Client: The target is a DUF6922 domain-containing protein: MNDKNISPKDFSPHLFWDVDVATLDFEKHKIFVIRRVMEYGKLNDWHLLKSRFSMDEIKEAIISARSMDPKVVSFMSLLTNVPKESFRCYTNQQSTPTFYGY

The starting nanobody, numbered sequentially along its chain like the target, is: QVQLQESGGGLVQAGGSLRLSCAVSGIDIEDYWLYWYRQAPGKQRELVAIITPYGIAAYADSAKGRFTISRDNTKNTVYLQMDNLKPEDTAVYYCNAGFGSADYWGQGTQVTVSS

Backbone model:
Amino acid sequence: MNDKNISPKDFSPHLFWDVDVATLDFEKHKIFVIRRVMEYGKLNDWHLLKSRFSMDEIKEAIISARSMDPKVVSFMSLLTNVPKESFRCYTNQQSTPTFYGY
Amino acid sequence: QVQLQESGGGLVQAGGSLRLSCAVSGIDIEDYWLYWYRQAPGKQRELVAIITPYGIAAYADSAKGRFTISRDNTKNTVYLQMDNLKPEDTAVYYCNAGFGSADYWGQGTQVTVSS
């Protein structure tokens, strides 16, 4: 179930240290938010993420991301039964974050 | 100096259980991704289970429903509970810890499941 009332400020502050949280839009910045939670989130951040986004949305964001920590890729591959070779960042030698890239 | 030491391997009958432990020294595992891999003779090393720093686990299909990865940050230890063991689970089991570019491996523990 997507809880549209969850906002970026409900997540741990350490996830978004380098941006103004008030400027984050979960629809426009979906991949960035999901990446930060997956790479650096705590348990509560994971629960909030799952409440805001479906597992399919989370999976698609990670599969399509230009850059992702390999540990997250391995985790999502096992969790969703998607081969690592299907993840864009796994096959890319070089991916550069552009918006909210830390 | 970082060390990962596996223990708990051995010989067990099919259908039996083993609990592997990986004691970690030299780092705090709290922020680390923790893994169990295995390698049978003549085969490539395969990922068995992962547990995230935030305590969420994922498993290879071969392990689902039978194996449980867990972590105890206060003891700096990661575990693999293996139930309903089968001969095809026979392998050397390795623990692995990762954070950023850091990547640490244990020396492995032998698990042998007889029929």

Consultant: All structures and outcomes here are computed predictions, untested by experiment.

Client: What does Y54→N do in the binder's CDR2?

Consultant: It is predicted to bind far worse than the starting design, which remains the parent. Y54 lies against the target's K42, L43 and W46, and the mutant has no reliable modelled placement. Small, polar asparagine probably cannot cover that largely nonpolar surface as a ring does.

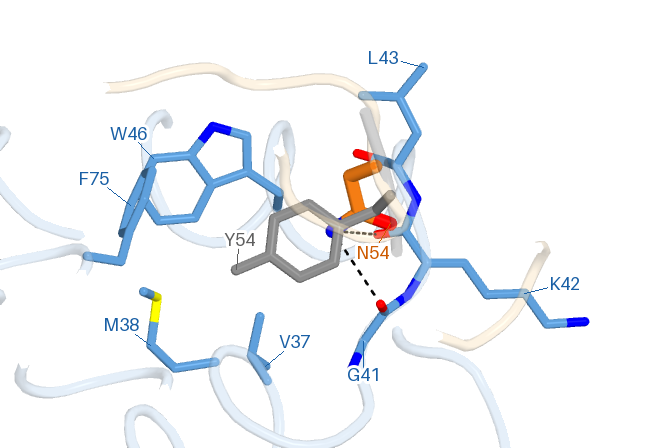
Y54→N near target K42, L43 and W46, with the old side chain gray, the new one orange and target residues blue. In every panel, a dashed line is a polar contact in that particular model; the text goes by what most predictions agree on, which may be fewer bonds.

Client: And G100→K, in CDR3?

Consultant: That change is predicted to be neutral and is not kept. Both residues hydrogen-bond to target K71 through the backbone, which may be why the side chain matters little.

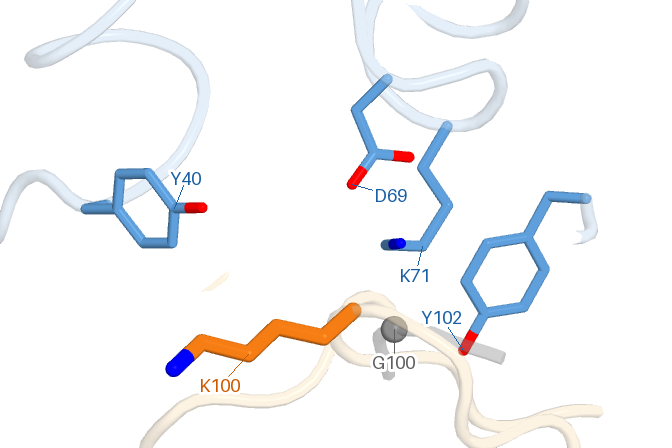
G100→K beside target Y40, D69, K71 and Y102.

Client: How does Y35→L in CDR1 fare?

Consultant: Predicted affinity rises sharply, making this mutant the parent. Leucine touches target K71 as tyrosine did, but binder D103 gains a salt bridge to that lysine. Meanwhile, binder G100 loses its bond to K71, and binder I50 its contact with target L78. The smaller residue may let K71 settle into a more valuable charge pair.

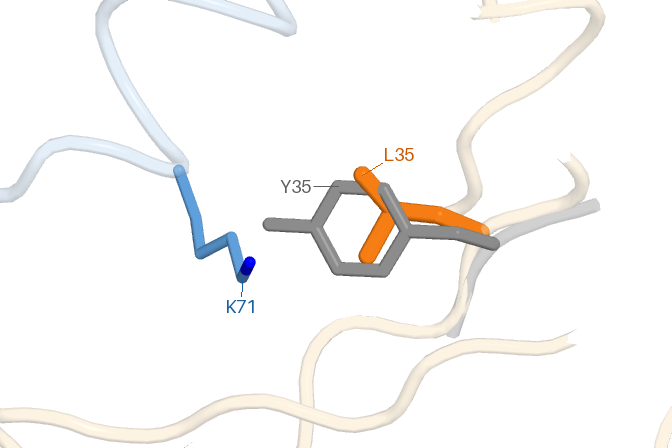
Y35→L next to target K71.

Client: What about I50→V together with Y54→R?

Consultant: The pair scores far below the parent and is dropped. In the parent, I50 meets target S74 and F75, while Y54 covers target G41, K42, L43 and W46. The mutant cannot be placed with confidence. Valine may leave a gap, and arginine may be repelled by K42, but their effects cannot be separated.

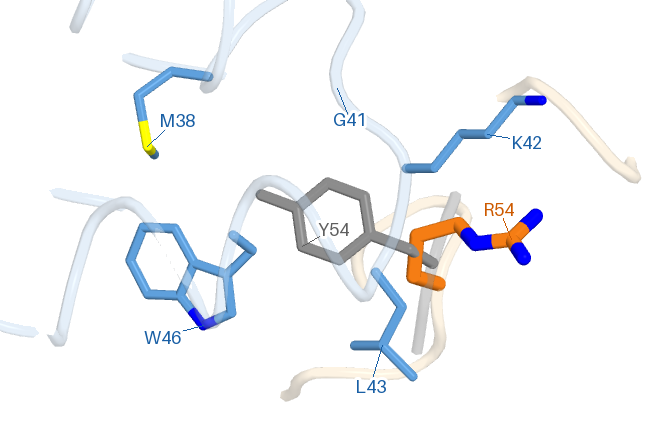
Y54→R among target M38, G41, K42, L43 and W46.

Client: What happens with W33→Y in CDR1?

Consultant: This mutant is predicted to bind better and becomes the parent. Tyrosine keeps tryptophan's contacts with target K71, V72 and F75 and adds a hydrogen bond to the backbone of target M38. Binder F99 also gains contacts with target E39, Y40 and D69. The slimmer ring seems to preserve packing while putting a hydroxyl within reach of a partner.

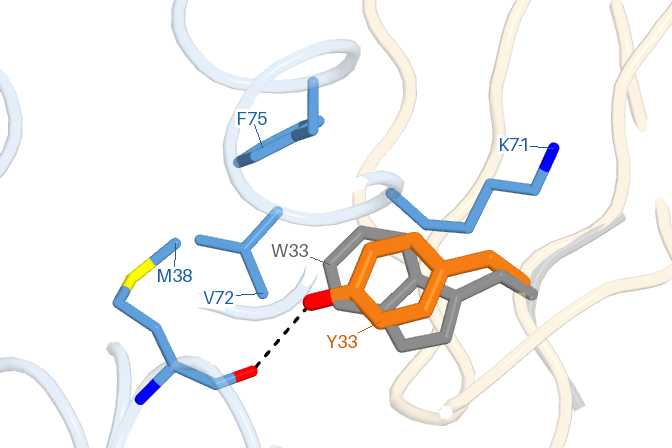
W33→Y with target M38, K71, V72 and F75.

Client: And Y33→E at the same position?

Consultant: Predicted affinity falls steeply, so Y33 stays. No trustworthy complex emerges. Glutamate could in principle pair with target K71, but it probably replaces the ring poorly against the target's nonpolar V72 and F75, where burying a charge is costly.

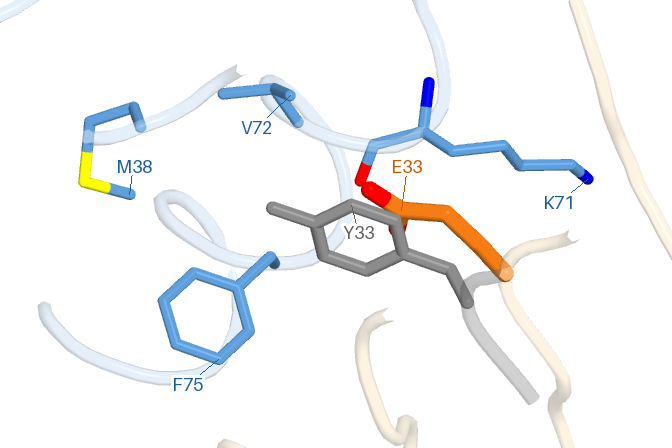
Y33→E with target M38, K71, V72 and F75.

Client: How do T52→E and A58→L do together in CDR2?

Consultant: They are predicted to be strongly deleterious, and neither is kept. In the parent, both positions touch target F75, and A58 also meets target L78 and L79. The mutant's placement is uncertain. Either added charge or added bulk could disturb this hydrophobic patch.

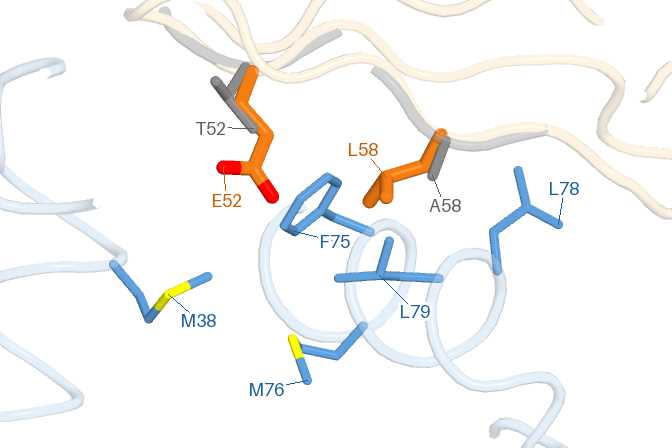
T52→E and A58→L, overlaid on the parent's pose, near target M38, F75, L78 and L79.

Client: What does L35→I do?

Consultant: Predicted affinity is lower, and the parent keeps leucine. Both isomers touch target K71, so the contacts do not explain the difference. Isoleucine's branch close to the backbone may fit less comfortably.

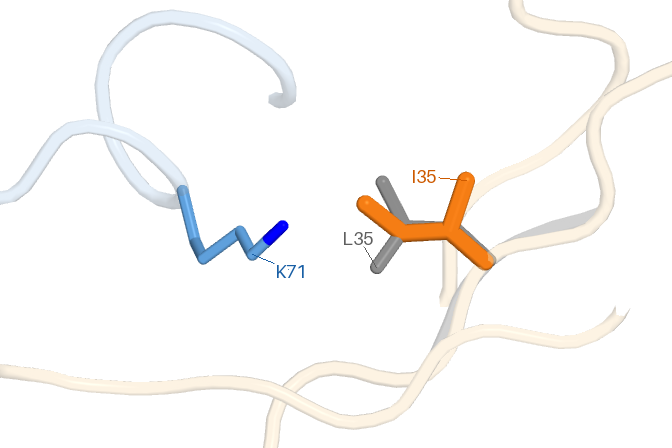
L35→I next to target K71.

Client: What comes of Y33→V?

Consultant: It scores far below the parent and is set aside. With no dependable bound structure, the reason is an inference: valine is hydrophobic, but probably too short to span target K71, V72 and F75, and it lacks a hydroxyl for the backbone of target M38.

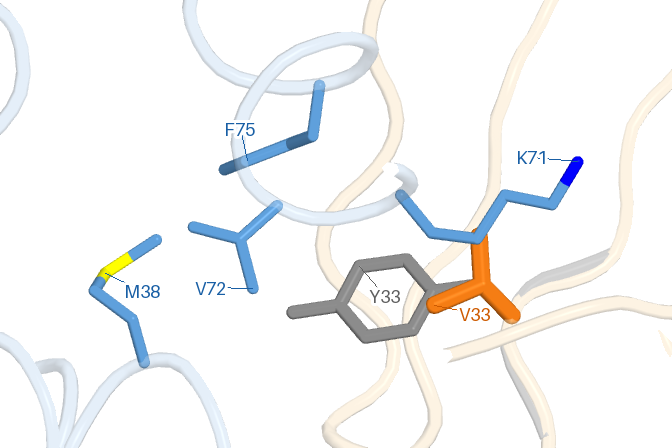
Y33→V, overlaid on the parent's pose, with target M38, K71, V72 and F75.

Client: And N96→G, in CDR3?

Consultant: The mutant is predicted to bind much worse, so N96 stays. Asparagine hydrogen-bonds to target K71 in the parent, while the mutant finds no convincing position on the target. Glycine removes the bonding side chain and may also loosen the loop.

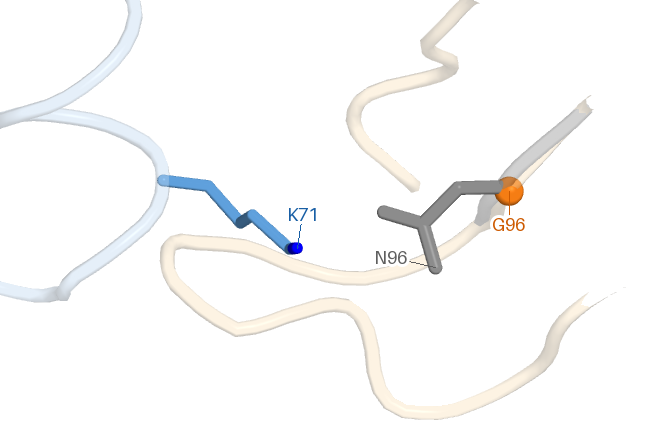
N96→G, overlaid on the parent's pose, beside target K71.

Client: How about I56→F in CDR2?

Consultant: Predicted affinity is far lower, and the change is discarded. Isoleucine nestles against target L43, W46 and F75. Phenylalanine keeps W46 and F75 but trades L43 for target L79. That swap alone hardly explains so large a drop, though the rigid ring may be the wrong shape for the space.

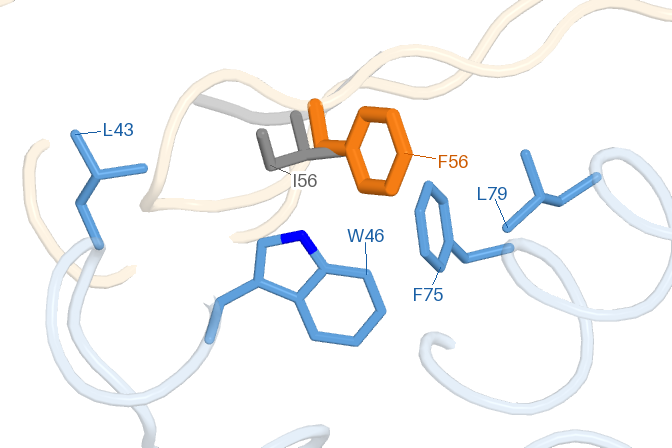
I56→F among target L43, W46, F75 and L79.

Client: What is the result of L35→D?

Consultant: It scores about level with the parent, which retains L35. Aspartate forms a salt bridge with target K71, but binder D103 loses its own, and binder Y33 loses contact with target V72. One charge pair apparently just replaces another.

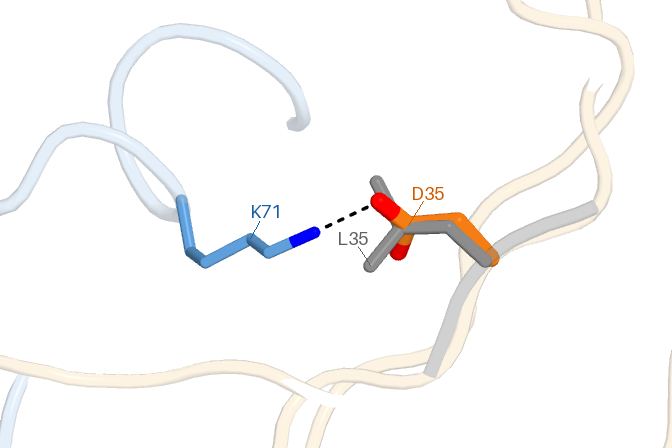
L35→D next to target K71.

Client: And Y33→R?

Consultant: Predicted affinity is essentially unchanged, and Y33 is retained. Arginine still touches target K71 and V72 and forms a salt bridge with target D69, giving up the M38 bond and F75 contact. Binder Y37 gains hydrogen bonds to target K71 and the backbone of target Y102, and also rests against that tyrosine. However, binder I50 loses target S74, and binder F99 loses target E39 and D69. The gains and losses seem to cancel.

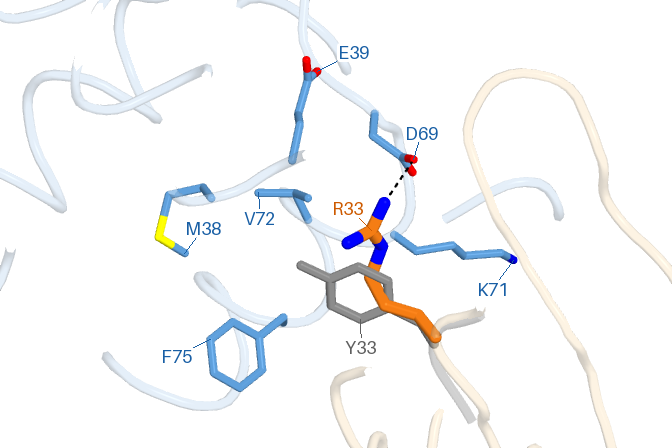
Y33→R with target M38, E39, D69, K71, V72 and F75.

Client: What does A58→L do alone?

Consultant: It is predicted to be highly deleterious, so alanine stays. No credible binding arrangement appears, suggesting that the space against target F75, L78 and L79 fits a methyl group but not leucine. This change could account for the earlier result with T52→E, whose own effect remains unknown.

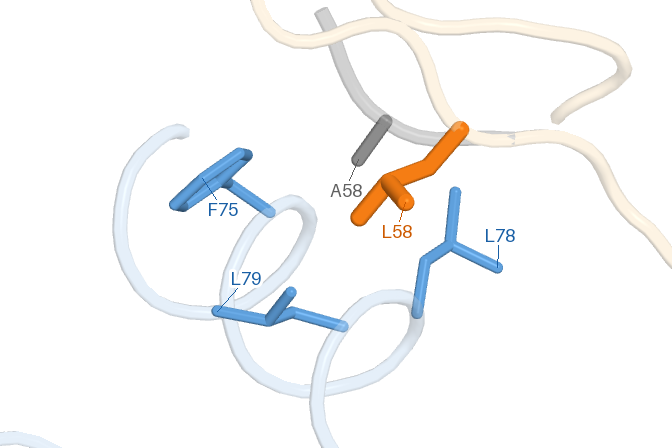
A58→L facing target F75, L78 and L79.

Client: And its neighbour, Y59→L?

Consultant: That is predicted to be neutral, and the parent stands. Either side chain only grazes target L78, so there is probably little to gain or lose.

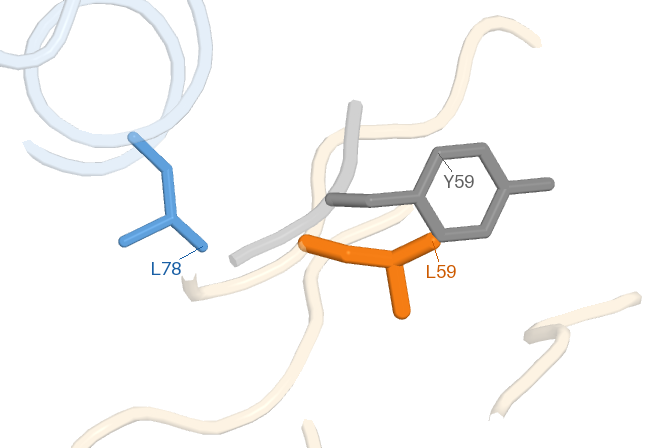
Y59→L near target L78.

Client: What about Y54→F combined with F99→L?

Consultant: Predicted affinity rises, and this mutant becomes the parent. F54 keeps target K42, L43 and W46 and touches M38 in place of G41. In CDR3, L99 keeps target E39 and D69 but loses Y40. A ring without its hydroxyl may suit the nonpolar surface near M38, but neither change can be credited alone.

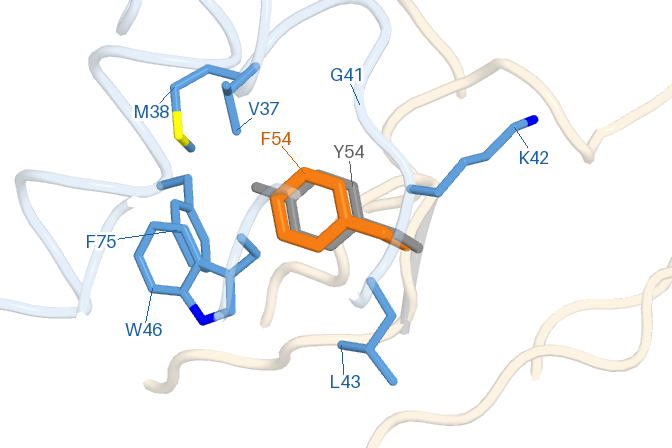
Y54→F among target M38, G41, K42, L43 and W46.

Client: How does Y59→L fare with N96→Q?

Consultant: The mutant scores far below the parent and is not kept. Position 59 still only brushes target L78, while Q96 touches target K71 without asparagine's hydrogen bond. Since Y59→L was neutral in the previous parent, N96→Q is the likelier cause, perhaps because its extra methylene misplaces the amide.

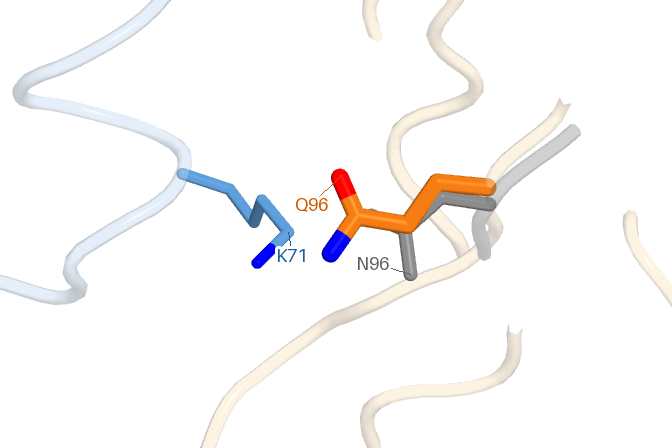
N96→Q beside target K71.

Client: Which design comes out best overall?

Consultant: The one carrying W33→Y, Y35→L, Y54→F and F99→L. It is predicted to bind far better than the start, with a confidently modelled interface.

Its sequence is: QVQLQESGGGLVQAGGSLRLSCAVSGIDIEDYYLLWYRQAPGKQRELVAIITPFGIAAYADSAKGRFTISRDNTKNTVYLQMDNLKPEDTAVYYCNAGLGSADYWGQGTQVTVSS

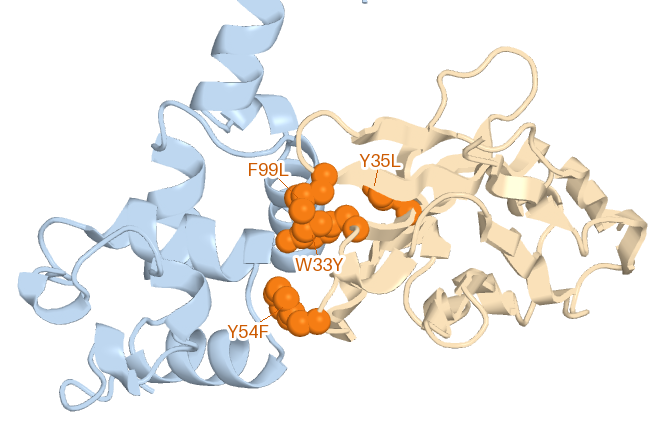
The whole final complex, with the target pale blue, the binder pale orange and side chains that differ from the start as orange spheres.

Client: So what does this target want from a binder?

Consultant: The predictions favor closely fitted, mostly nonpolar side chains against its helices. Binder position 54 does best with an aromatic ring over target M38, K42, L43 and W46. Binder I50, T52, I56 and a small A58 surround target F75, and framework L47 meets target L78.

They also favor a precise setting for target K71: a hydrogen bond from binder N96, a salt bridge from D103 and leucine at 35, where aspartate does about as well. Nearby, binder L99 and the G100 backbone engage target D69. At binder position 33, tyrosine combines packing with a bond to the target's backbone, and long-reaching arginine is a comparable alternative.

The predictions argue against extra bulk at 56 or 58, asparagine at 54, valine or glutamate at 33, tyrosine or isoleucine at 35, and glycine or glutamine at 96. Shape and reach appear to matter as much as chemical class.